Side-chain substitutions in a minibinder against a MobB domain protein

The target was a molybdopterin-guanine dinucleotide biosynthesis protein B (MobB) domain-containing protein from Planctomycetota, possibly a single domain of the full protein.

Target sequence: MNSKDVTIITIVGKQNAGKTTLLGDLIPKLKEHGYTVGTLKYNIRKFDIDHDGKDTYKYYHSGADSVALSSQNKVAVIKKTARPLTLHEIIDTHLNDVSIVLVEGYREGDYPRIRITDSLEVESDNELLLIKENPETGRFSEKDINRALDFIKNILKK

The site centred on a target strand running from Glu127 to Ile131. On one side lay a loop bearing Leu120, Val122 and Asp125, and on the other a helical surface bearing Lys143, Asp144, Arg147, Asp150 and Asn154.

Starting binder, 92 residues: GEETLKIKLEARRKDKDPDGRFRISLLVLIFENDDSYTVLRAKVFRFKIGDSETIPLFEGFVVEVTLLSENRLKARVFRDGKLIQEQILKLN

A model of the two together, with the target as the first chain:
């Protein structure tokens, strides 16, 4: 089942540079075009998706090594790991059932990349799209979102 | 008033690979209404002389590049299949 090719696109930018806004606008358009989409924020320092007052939060902090929630149409799993997992370990295990994975915060390798910046510096061999947000609103025009969509679609055709 | 895209191309030859291919960096700068660039596309090719590739962009634009010699890259820009721009880029 792991023979399906998952397309990885990295998204980079300065802190508060509109990565969340870009992904929030881009994901619906990818879905409209029939793609299945995963996201990954890589190498963050600390996170809690759970919160106090939930049973799984209590179980995790009481020492459970893995906790899970299941409902009619979704599953959430939180696992302790002995070491940081690599990008490929995460995708191959948890994100191999989608056609596209959008990865924030991953700057290694030769993956196609969208960079949010107003700089013209090209520092790598990545296939690259540079876009910039409107400096007054922090948002992207529909035209620029469609151009990002076209970039991804063209990567997928290969 | 015309709302046309201007496409500027810049290219540079980088170091050769051990197998004799040239690394060619292409930058595509996309301008609207004479403003500063709004979108930049970049790609590095690994070409022998005579190799050709196409780069689909967006909005019907496609860039085709062909390495003519160590120092010359032919670039053709199409929109919706129609050639709209052709130039020879001198490589350093």
């Amino acid at each position: 089942m792991n023979s399906k090719d998952v397309t990885i696109i990295t998204i980079v930018g300065k802190q508060n540079a509109g990565k969340t806004t870009l992904l929030g606008d881009l994901i619906p358009k990818l879905k409209e075009h029939g793609y299945t989409v995963g996201t990954l924020k890589y190498n963050i320092r600390k996170f809690d998706i759970d919160h106090d007052g939930k049973d799984t939060y209590k179980y995790y902090h009481s020492g459970a090594d893995s906790v899970a929630l299941s409902s009619q149409n979704k599953v959430a799993v939180i696992k302790k790991t002995a070491r940081p997992l690599t990008l490929h370990e995460i995708i191959d295990t948890h994100l191999n059932d989608v056609s596209i994975v959008l990865v924030e915060g991953y700057r290694e390798g030769d993956y196609p990349r969208i960079r949010i910046t107003d700089s013209l510096e090209v520092e790598s061999d990545n296939e690259l799209l540079l876009i910039k947000e409107n400096p007054e609103t922090g948002r992207f025009s529909e035209k620029d979102i469609n151009r990002a969509l076209d970039f991804i679609k063209n990567i997928l055709k290969k | 008033g015309e709302e046309t895209l201007k496409i500027k191309l810049e290219a540079r030859r980088k170091d050769k690979d051990p197998d004799g291919r040239f690394r060619i960096s292409l930058l595509v700068l996309i301008f609207e209404n004479d403003d500063s660039y709004t979108v930049l596309r970049a790609k590095v090719f690994r070409f022998k002389i005579g190799d050709s590739e196409t780069i689909p962009l967006f909005e019907g634009f496609v860039v085709e590049v062909t390495l003519l010699s160590e120092n010359r890259l032919k670039a053709r820009v199409f929109r919706d299949g129609k050639l709209i721009q052709e130039q020879i880029l001198k490589l350093n």

The binder's third strand paired with the target strand, and its fourth strand reached the helical surface. Each variant was built from the best design so far, the incumbent, and compared with it. Below, residues numbered under 100 belong to the binder and those above 100 to the target. All structures and effects on binding came from computer prediction, with none measured in a laboratory.

1. Variant Glu32Arg/Leu57Val/Phe58Ile behaved in the predictions as a severely compromised binder. In the starting design, the loop residue Glu32 formed salt bridges with target Lys143 and Arg147. On the fourth strand, Leu57 made a backbone hydrogen bond to Asn154, and Phe58 lay against Arg147 and Asp150. The variant could not be placed reliably on the target. Arginine facing positive charges was a plausible liability, but any of the substitutions could have contributed.

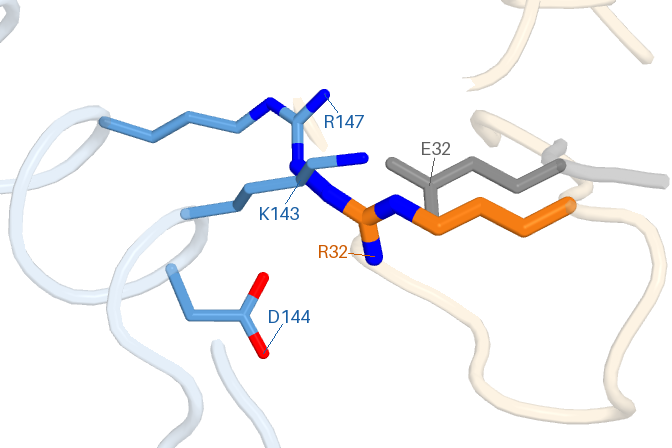
Glu32Arg near target Lys143, Asp144 and Arg147, with the old side chain in gray, the new one in orange and target residues in blue. In every panel, a dashed line is a polar contact in that particular model; the text follows the consensus of the predictions, so the two can differ.

2. The Phe58Leu variant seemed, as modelled, to bind far less strongly than the incumbent. Again no dependable bound structure emerged. Leucine is hydrophobic but lacks the broad, flat ring that had rested against target Arg147 and Asp150, so ring shape or size probably mattered. Losing this phenylalanine might also have been enough to explain the first variant.

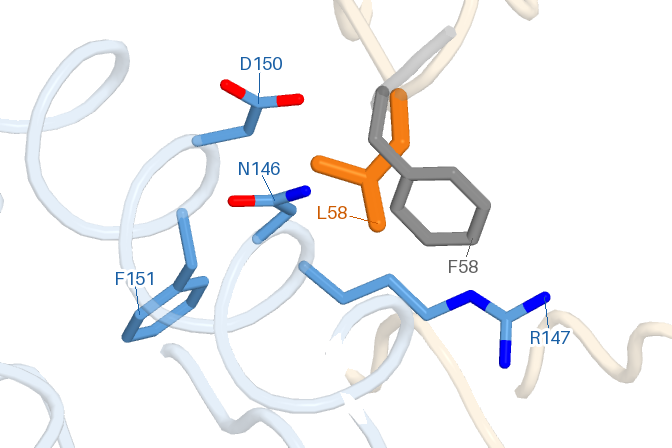
Phe58Leu with target Asn146, Arg147, Asp150 and Phe151.

3. Val39Ile appeared inconsequential for predicted binding. On the third strand, Val39 contacted target Leu129, and isoleucine kept that contact while also reaching Arg147. The position had room for an extra carbon, but the added contact brought no clear benefit, and valine stayed.

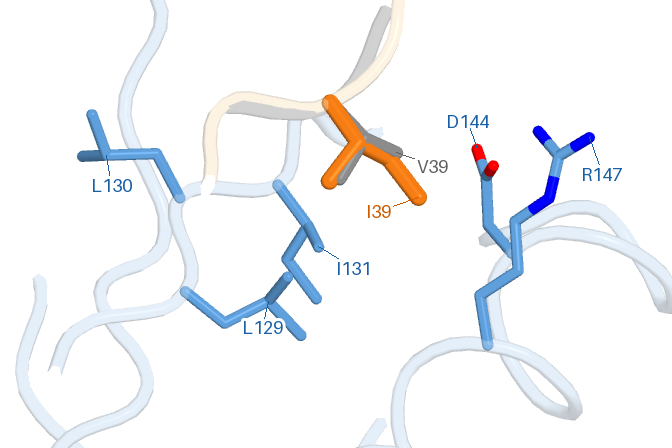
Val39Ile with target Leu129, Ile131, Asp144 and Arg147.

4. Engineered into the incumbent, Arg41Ala greatly loosened modelled binding. Arg41, on the third strand, had formed a salt bridge with target Glu127 and leaned against Phe151. With alanine, the binder's placement became uncertain. The substitution removed charge and bulk together and introduced a residue less suited to strands, so it did not show that the salt bridge itself was needed.

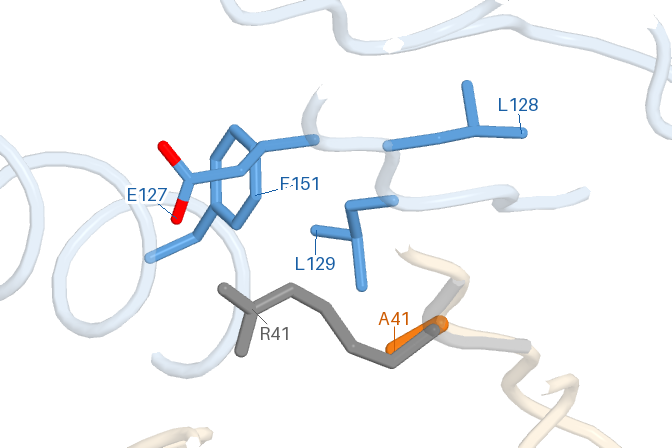
Arg41Ala with target Glu127, Leu128, Leu129 and Phe151.

5. Predicted affinity following Tyr37Trp turned out higher. Tyr37, in the loop before the third strand, had touched target Leu120 and made a backbone hydrogen bond to Lys132. Tryptophan kept both and extended over Asp118, Leu130 and Lys132. Its larger ring system probably covered this partly hydrophobic patch more fully, outweighing losses elsewhere such as the salt bridge from Lys14 to target Asp125. This variant became the incumbent.

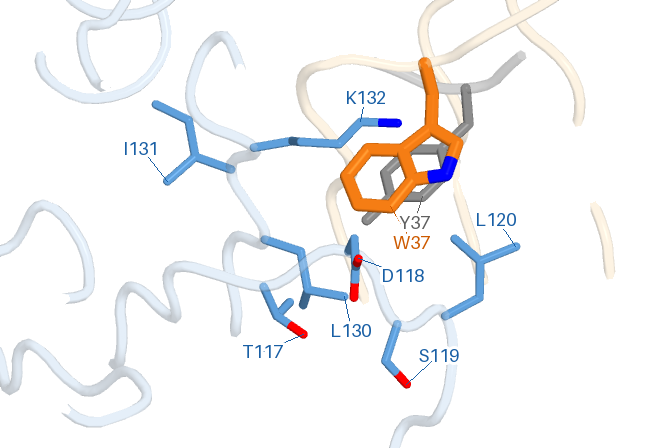
Tyr37Trp with target Thr117, Asp118, Leu120, Leu130 and Lys132.

6. In terms of computed binding, the Glu2Gly variant was essentially unchanged. Position 2 lay in the loop at the binder's N-terminus, and neither residue made a persistent contact with the target, which probably explained the indifference. Glu2 was retained.

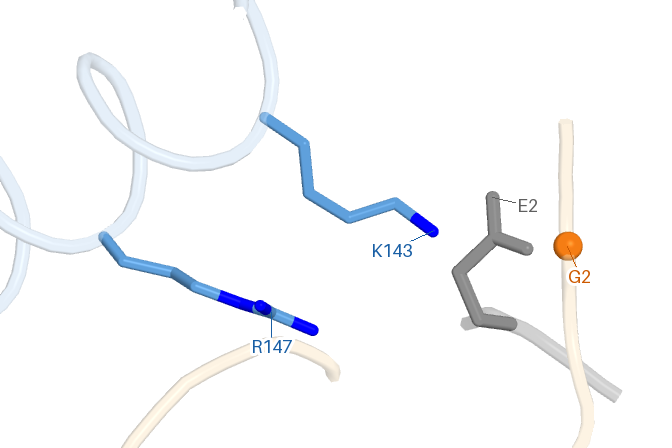
Glu2Gly with target Lys143 and Arg147.

7. Variant Leu40Arg behaved as a much poorer binder in the model. Leu40, on the third strand, lay against target Leu130, and their backbones were hydrogen bonded. Arginine preserved this and also touched Leu120, while the binder's Leu29 lost its hold on that residue. The likely cost was a long, charged side chain among leucines, where it could neither stay well solvated nor find an acidic partner.

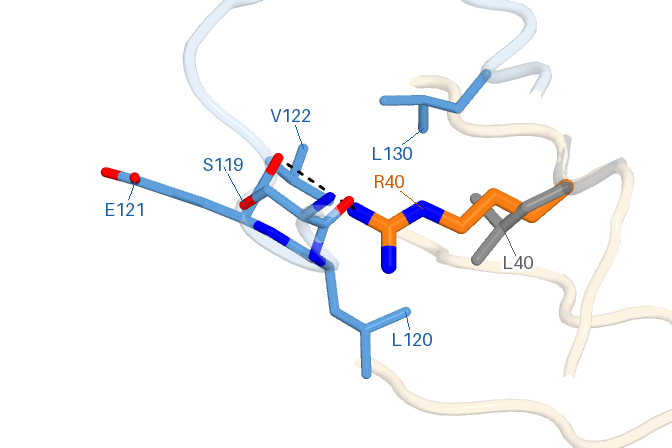
Leu40Arg with target Leu120, Val122 and Leu130.

8. The Leu5Glu/Ile30Leu/Leu57Met variant was predicted to bind less strongly than the incumbent. Leu5, in the N-terminal loop, had grazed target Arg147, whereas glutamate made no lasting contact. Position 30, on the second strand, brushed Arg147 before and after, and Met57 kept the backbone hydrogen bond to Asn154. These small differences did not explain the decline or single out a substitution.

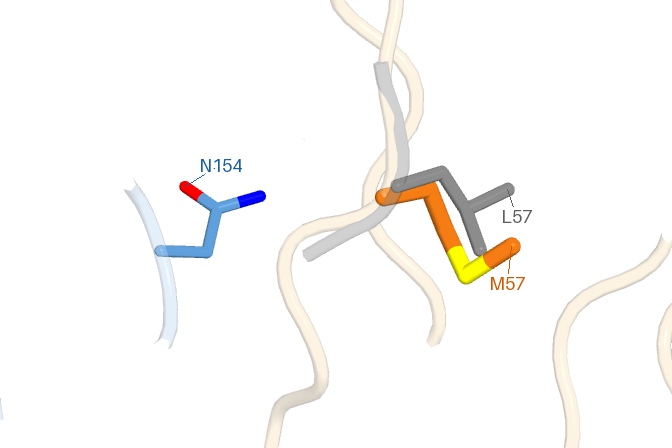
Leu57Met with target Asn154.

9. Lys43Ser appeared detrimental to predicted binding. Lys43, on the third strand, lay along target Glu127 and formed a salt bridge with it, though it also sat near the like charge of Lys158. Serine offered only a hydrogen bond to Glu127, and other contacts along the strand were lost, including that of Val39 with target Ile131. Lysine's reach and charge were apparently worth more than relief from the nearby repulsion.

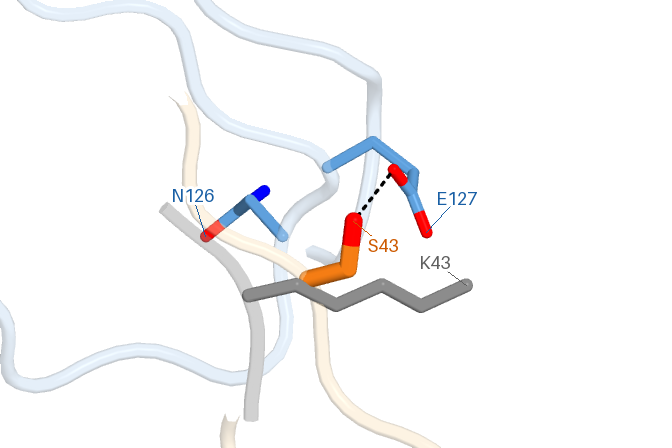
Lys43Ser with target Asn126 and Glu127.

10. Introduced into the incumbent, Leu5Asn/Arg46Glu/Leu57Asn sharply weakened computed binding. Leu5 had only skimmed target Arg147, but Arg46, on the third strand, had formed a salt bridge with Asp125, and Leu57 had bonded to Asn154 through its backbone. The prediction gave no trustworthy arrangement of the complex. Turning an attraction to Asp125 into a repulsion could have hurt, as could making either leucine polar; the effects were not separable.

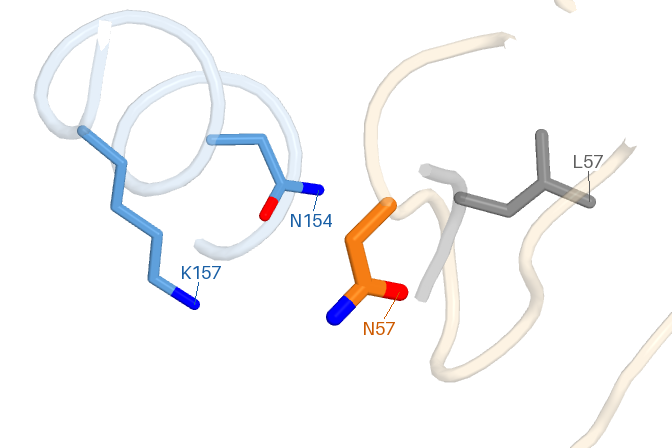
Leu57Asn with target Asn154 and Lys157, the variant superposed on the earlier design's pose.

11. Modelled affinity following Thr38Tyr/Leu40Val/Ala42Leu turned out far lower. All three positions lay on the third strand. Tyr38 kept a hydrogen bond to target Asp144 and reached Arg147, but lost threonine's backbone pairing with Lys132. Val40 lost the backbone bond and side-chain contact with Leu130. Leu42 still touched Val122 and paired with the backbone of Leu128, but no longer nestled against it. Together the changes seemed to pry apart some of the strand pairing.

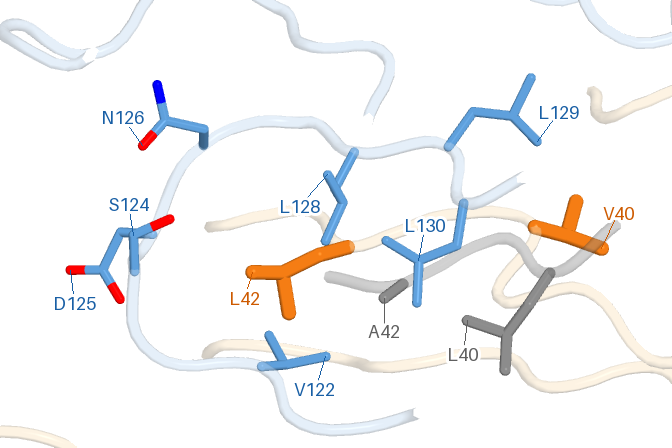
Ala42Leu and Leu40Val with target Val122, Asp125, Leu128, Leu129 and Leu130.

12. As for predicted binding, the Leu57Lys variant was heavily impaired. The backbone hydrogen bond to target Asn154 gave way to a glancing contact, and Thr38 lost its bonds to Lys132 and Asp144. Since lysine has the same backbone as leucine, the effect was probably indirect: a hydrophobic side chain here may have helped hold the fourth strand in position.

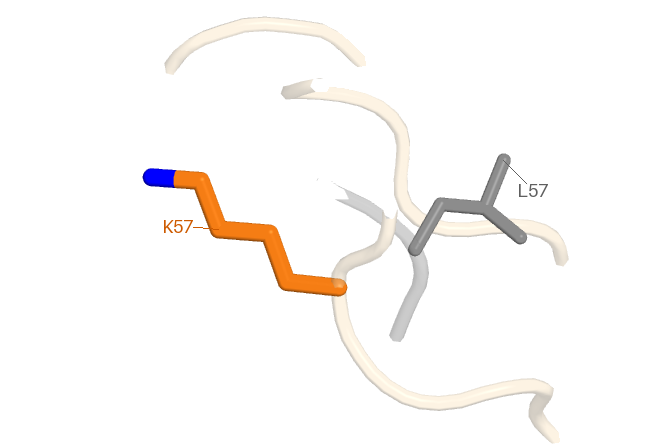
Leu57Lys, with the previous binder superposed on the new pose and no target residue near enough to draw.

13. Variant Val39Met behaved as an improved binder in the predictions. In the incumbent, Val39 touched target Leu129, Ile131, Asp144 and Arg147; methionine's steady partners were Leu129 and Arg147. Elsewhere, Leu40 gained contact with Leu120 and Val122 and Lys14 regained its salt bridge with Asp125, although Thr38 lost its hydrogen bonds. A flexible, unbranched side chain may have let the strand settle in a way that branched valine and isoleucine did not. This variant became the incumbent.

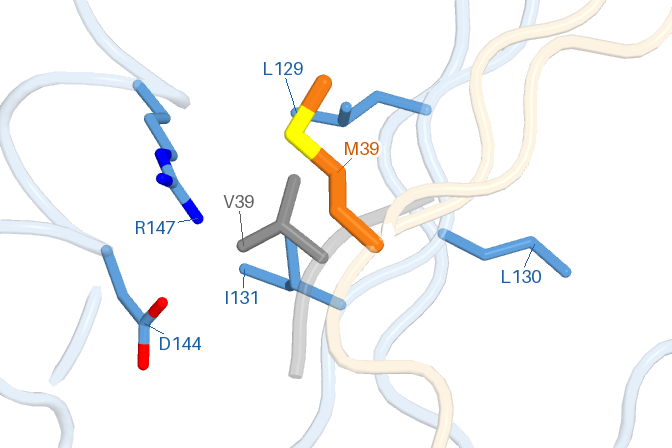
Val39Met with target Leu129, Ile131, Asp144 and Arg147.

14. The Thr4Asn variant was predicted to bind about as strongly as the incumbent. This exchange of small polar residues fell in the N-terminal loop, where neither engaged the target consistently. The interface was undisturbed, and Thr4 stayed.

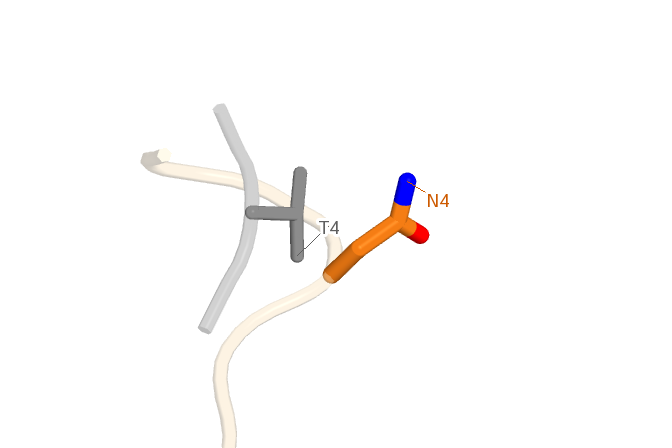
Thr4Asn, with no target residue near enough to draw.

15. Lys14Asn/Leu40Gln/Ala42Met appeared highly detrimental to modelled binding. At loop position 14, the salt bridge with target Asp125 became a hydrogen bond. Gln40 kept its backbone pairing and touched Val122 and Leu130, but lost Leu120. Met42 retained the backbone bond to Leu128 while its side chain shifted toward Val122, Ser124 and Asp125. A weaker charge interaction, a polar group on a hydrophobic patch and crowding at position 42 were all possible causes.

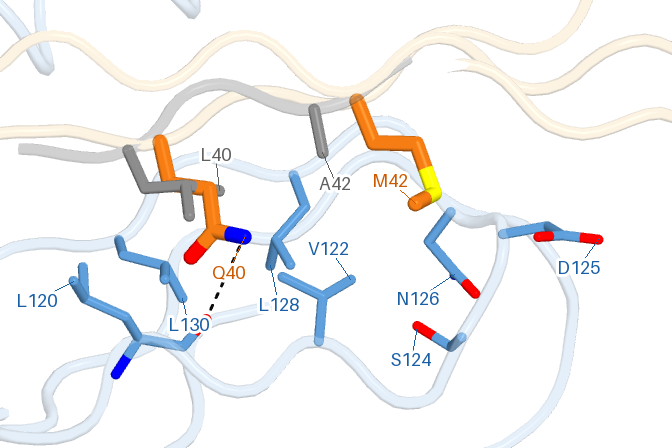
Leu40Gln and Ala42Met with target Leu120, Val122, Asp125, Leu128 and Leu130.

16. Engineered into the incumbent, Thr38Ser/Arg41Val/Ile55Leu tightened predicted binding. Ser38, like the threonine before it, only brushed target residues 130 to 132 and Arg147. Val41 gave up arginine's salt bridge with Glu127 and contact with Phe151, lightly touching Leu128 and Leu129 instead. On the fourth strand, Leu55 just reached Glu127, which isoleucine had not, and Leu57 regained its backbone bond to Asn154. These contacts did not clearly explain the gain, and no substitution could be credited alone. Arginine was nonetheless dispensable in this setting, perhaps because valine supports a strand better than the alanine tried earlier. This variant became the incumbent.

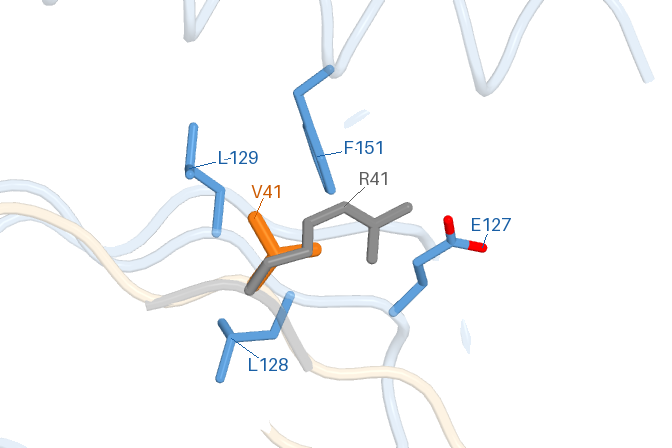
Arg41Val with target Glu127, Leu128, Leu129 and Phe151.

17. Computed affinity following Ser36Asp turned out about the same. The loop residue Ser36 had made only fleeting contact with target Lys132, while aspartate formed a salt bridge with it. Ion pairs at an interface's rim often gain little because water competes for both charges, which may have applied here. Ser36 was kept.

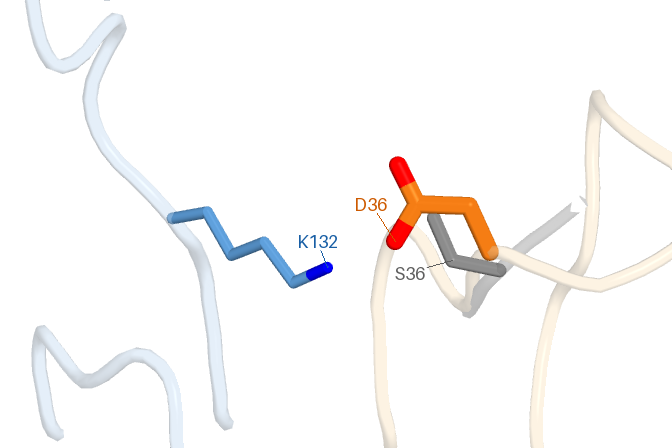
Ser36Asp with target Lys132.

18. In predicted binding, the Leu40Ala variant was effectively unchanged. Alanine kept the backbone bond and contact with target Leu130 but lost Leu120 and Val122. Meanwhile Ala42 closed in on Val122 and Leu128, and Arg46 formed a salt bridge with Asp125, possibly compensating. Set beside the arginine result, this suggested that position 40 tolerated lost bulk better than a long, charged side chain. Leu40 stayed.

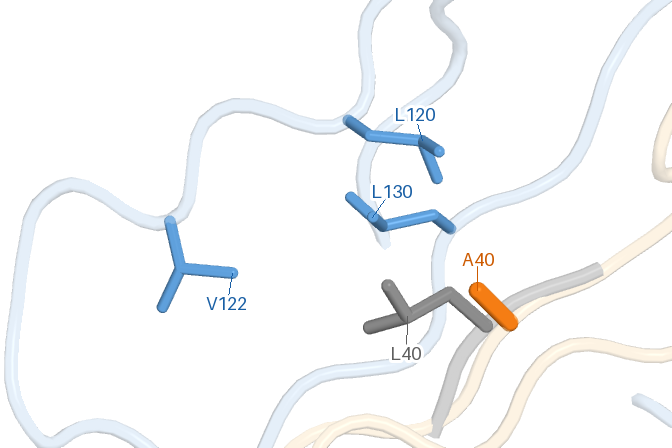
Leu40Ala with target Leu120, Val122 and Leu130.

The best design overall was variant 16, carrying Tyr37Trp/Thr38Ser/Val39Met/Arg41Val/Ile55Leu relative to the start. It was predicted to bind far better than the starting design, and its interface was modelled with confidence.

Final binder: GEETLKIKLEARRKDKDPDGRFRISLLVLIFENDDSWSMLVAKVFRFKIGDSETLPLFEGFVVEVTLLSENRLKARVFRDGKLIQEQILKLN

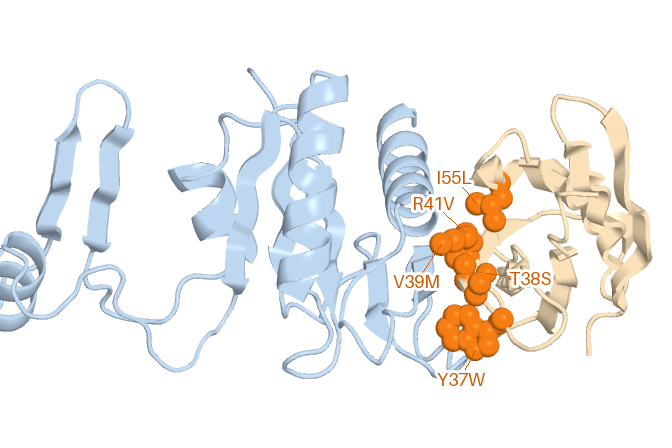
The whole final complex, with the target in pale blue, the binder in pale orange and side chains that differ from the start as orange spheres.

The predictions favored a binder that paired its third strand with the target's, through backbone bonds from positions 40 and 42 to target Leu130 and Leu128. Around that pairing they favored tryptophan at 37, spread over target Leu120, Leu130 and Lys132, and flexible, hydrophobic methionine at 39, against Leu129, Ile131 and Arg147. Position 40 accepted leucine or alanine. Position 41 accepted arginine or, alongside other changes, valine. Alanine at 42 seemed the safer choice, although larger residues were tried only in combinations.

Toward the target's helical surface, the predictions favored phenylalanine at 58 against Arg147 and Asp150, and leucine at 57, whose backbone bonded to Asn154. Complementary charges flanked the interface: binder Lys43 met target Glu127, Lys14 and Arg23 met Asp125, Glu32 met Lys143 and Arg147, and Glu59 met Arg147. Of these, only Lys43 was tested alone.

The changes to avoid, as modelled, were arginine at 40, alanine at 41, serine at 43, lysine at 57 and leucine at 58. Charge reversals at 32 and 46 were suspect but never isolated. The substitutions at N-terminal positions 2 and 4, and an extra salt bridge at the rim, offered no predicted gain.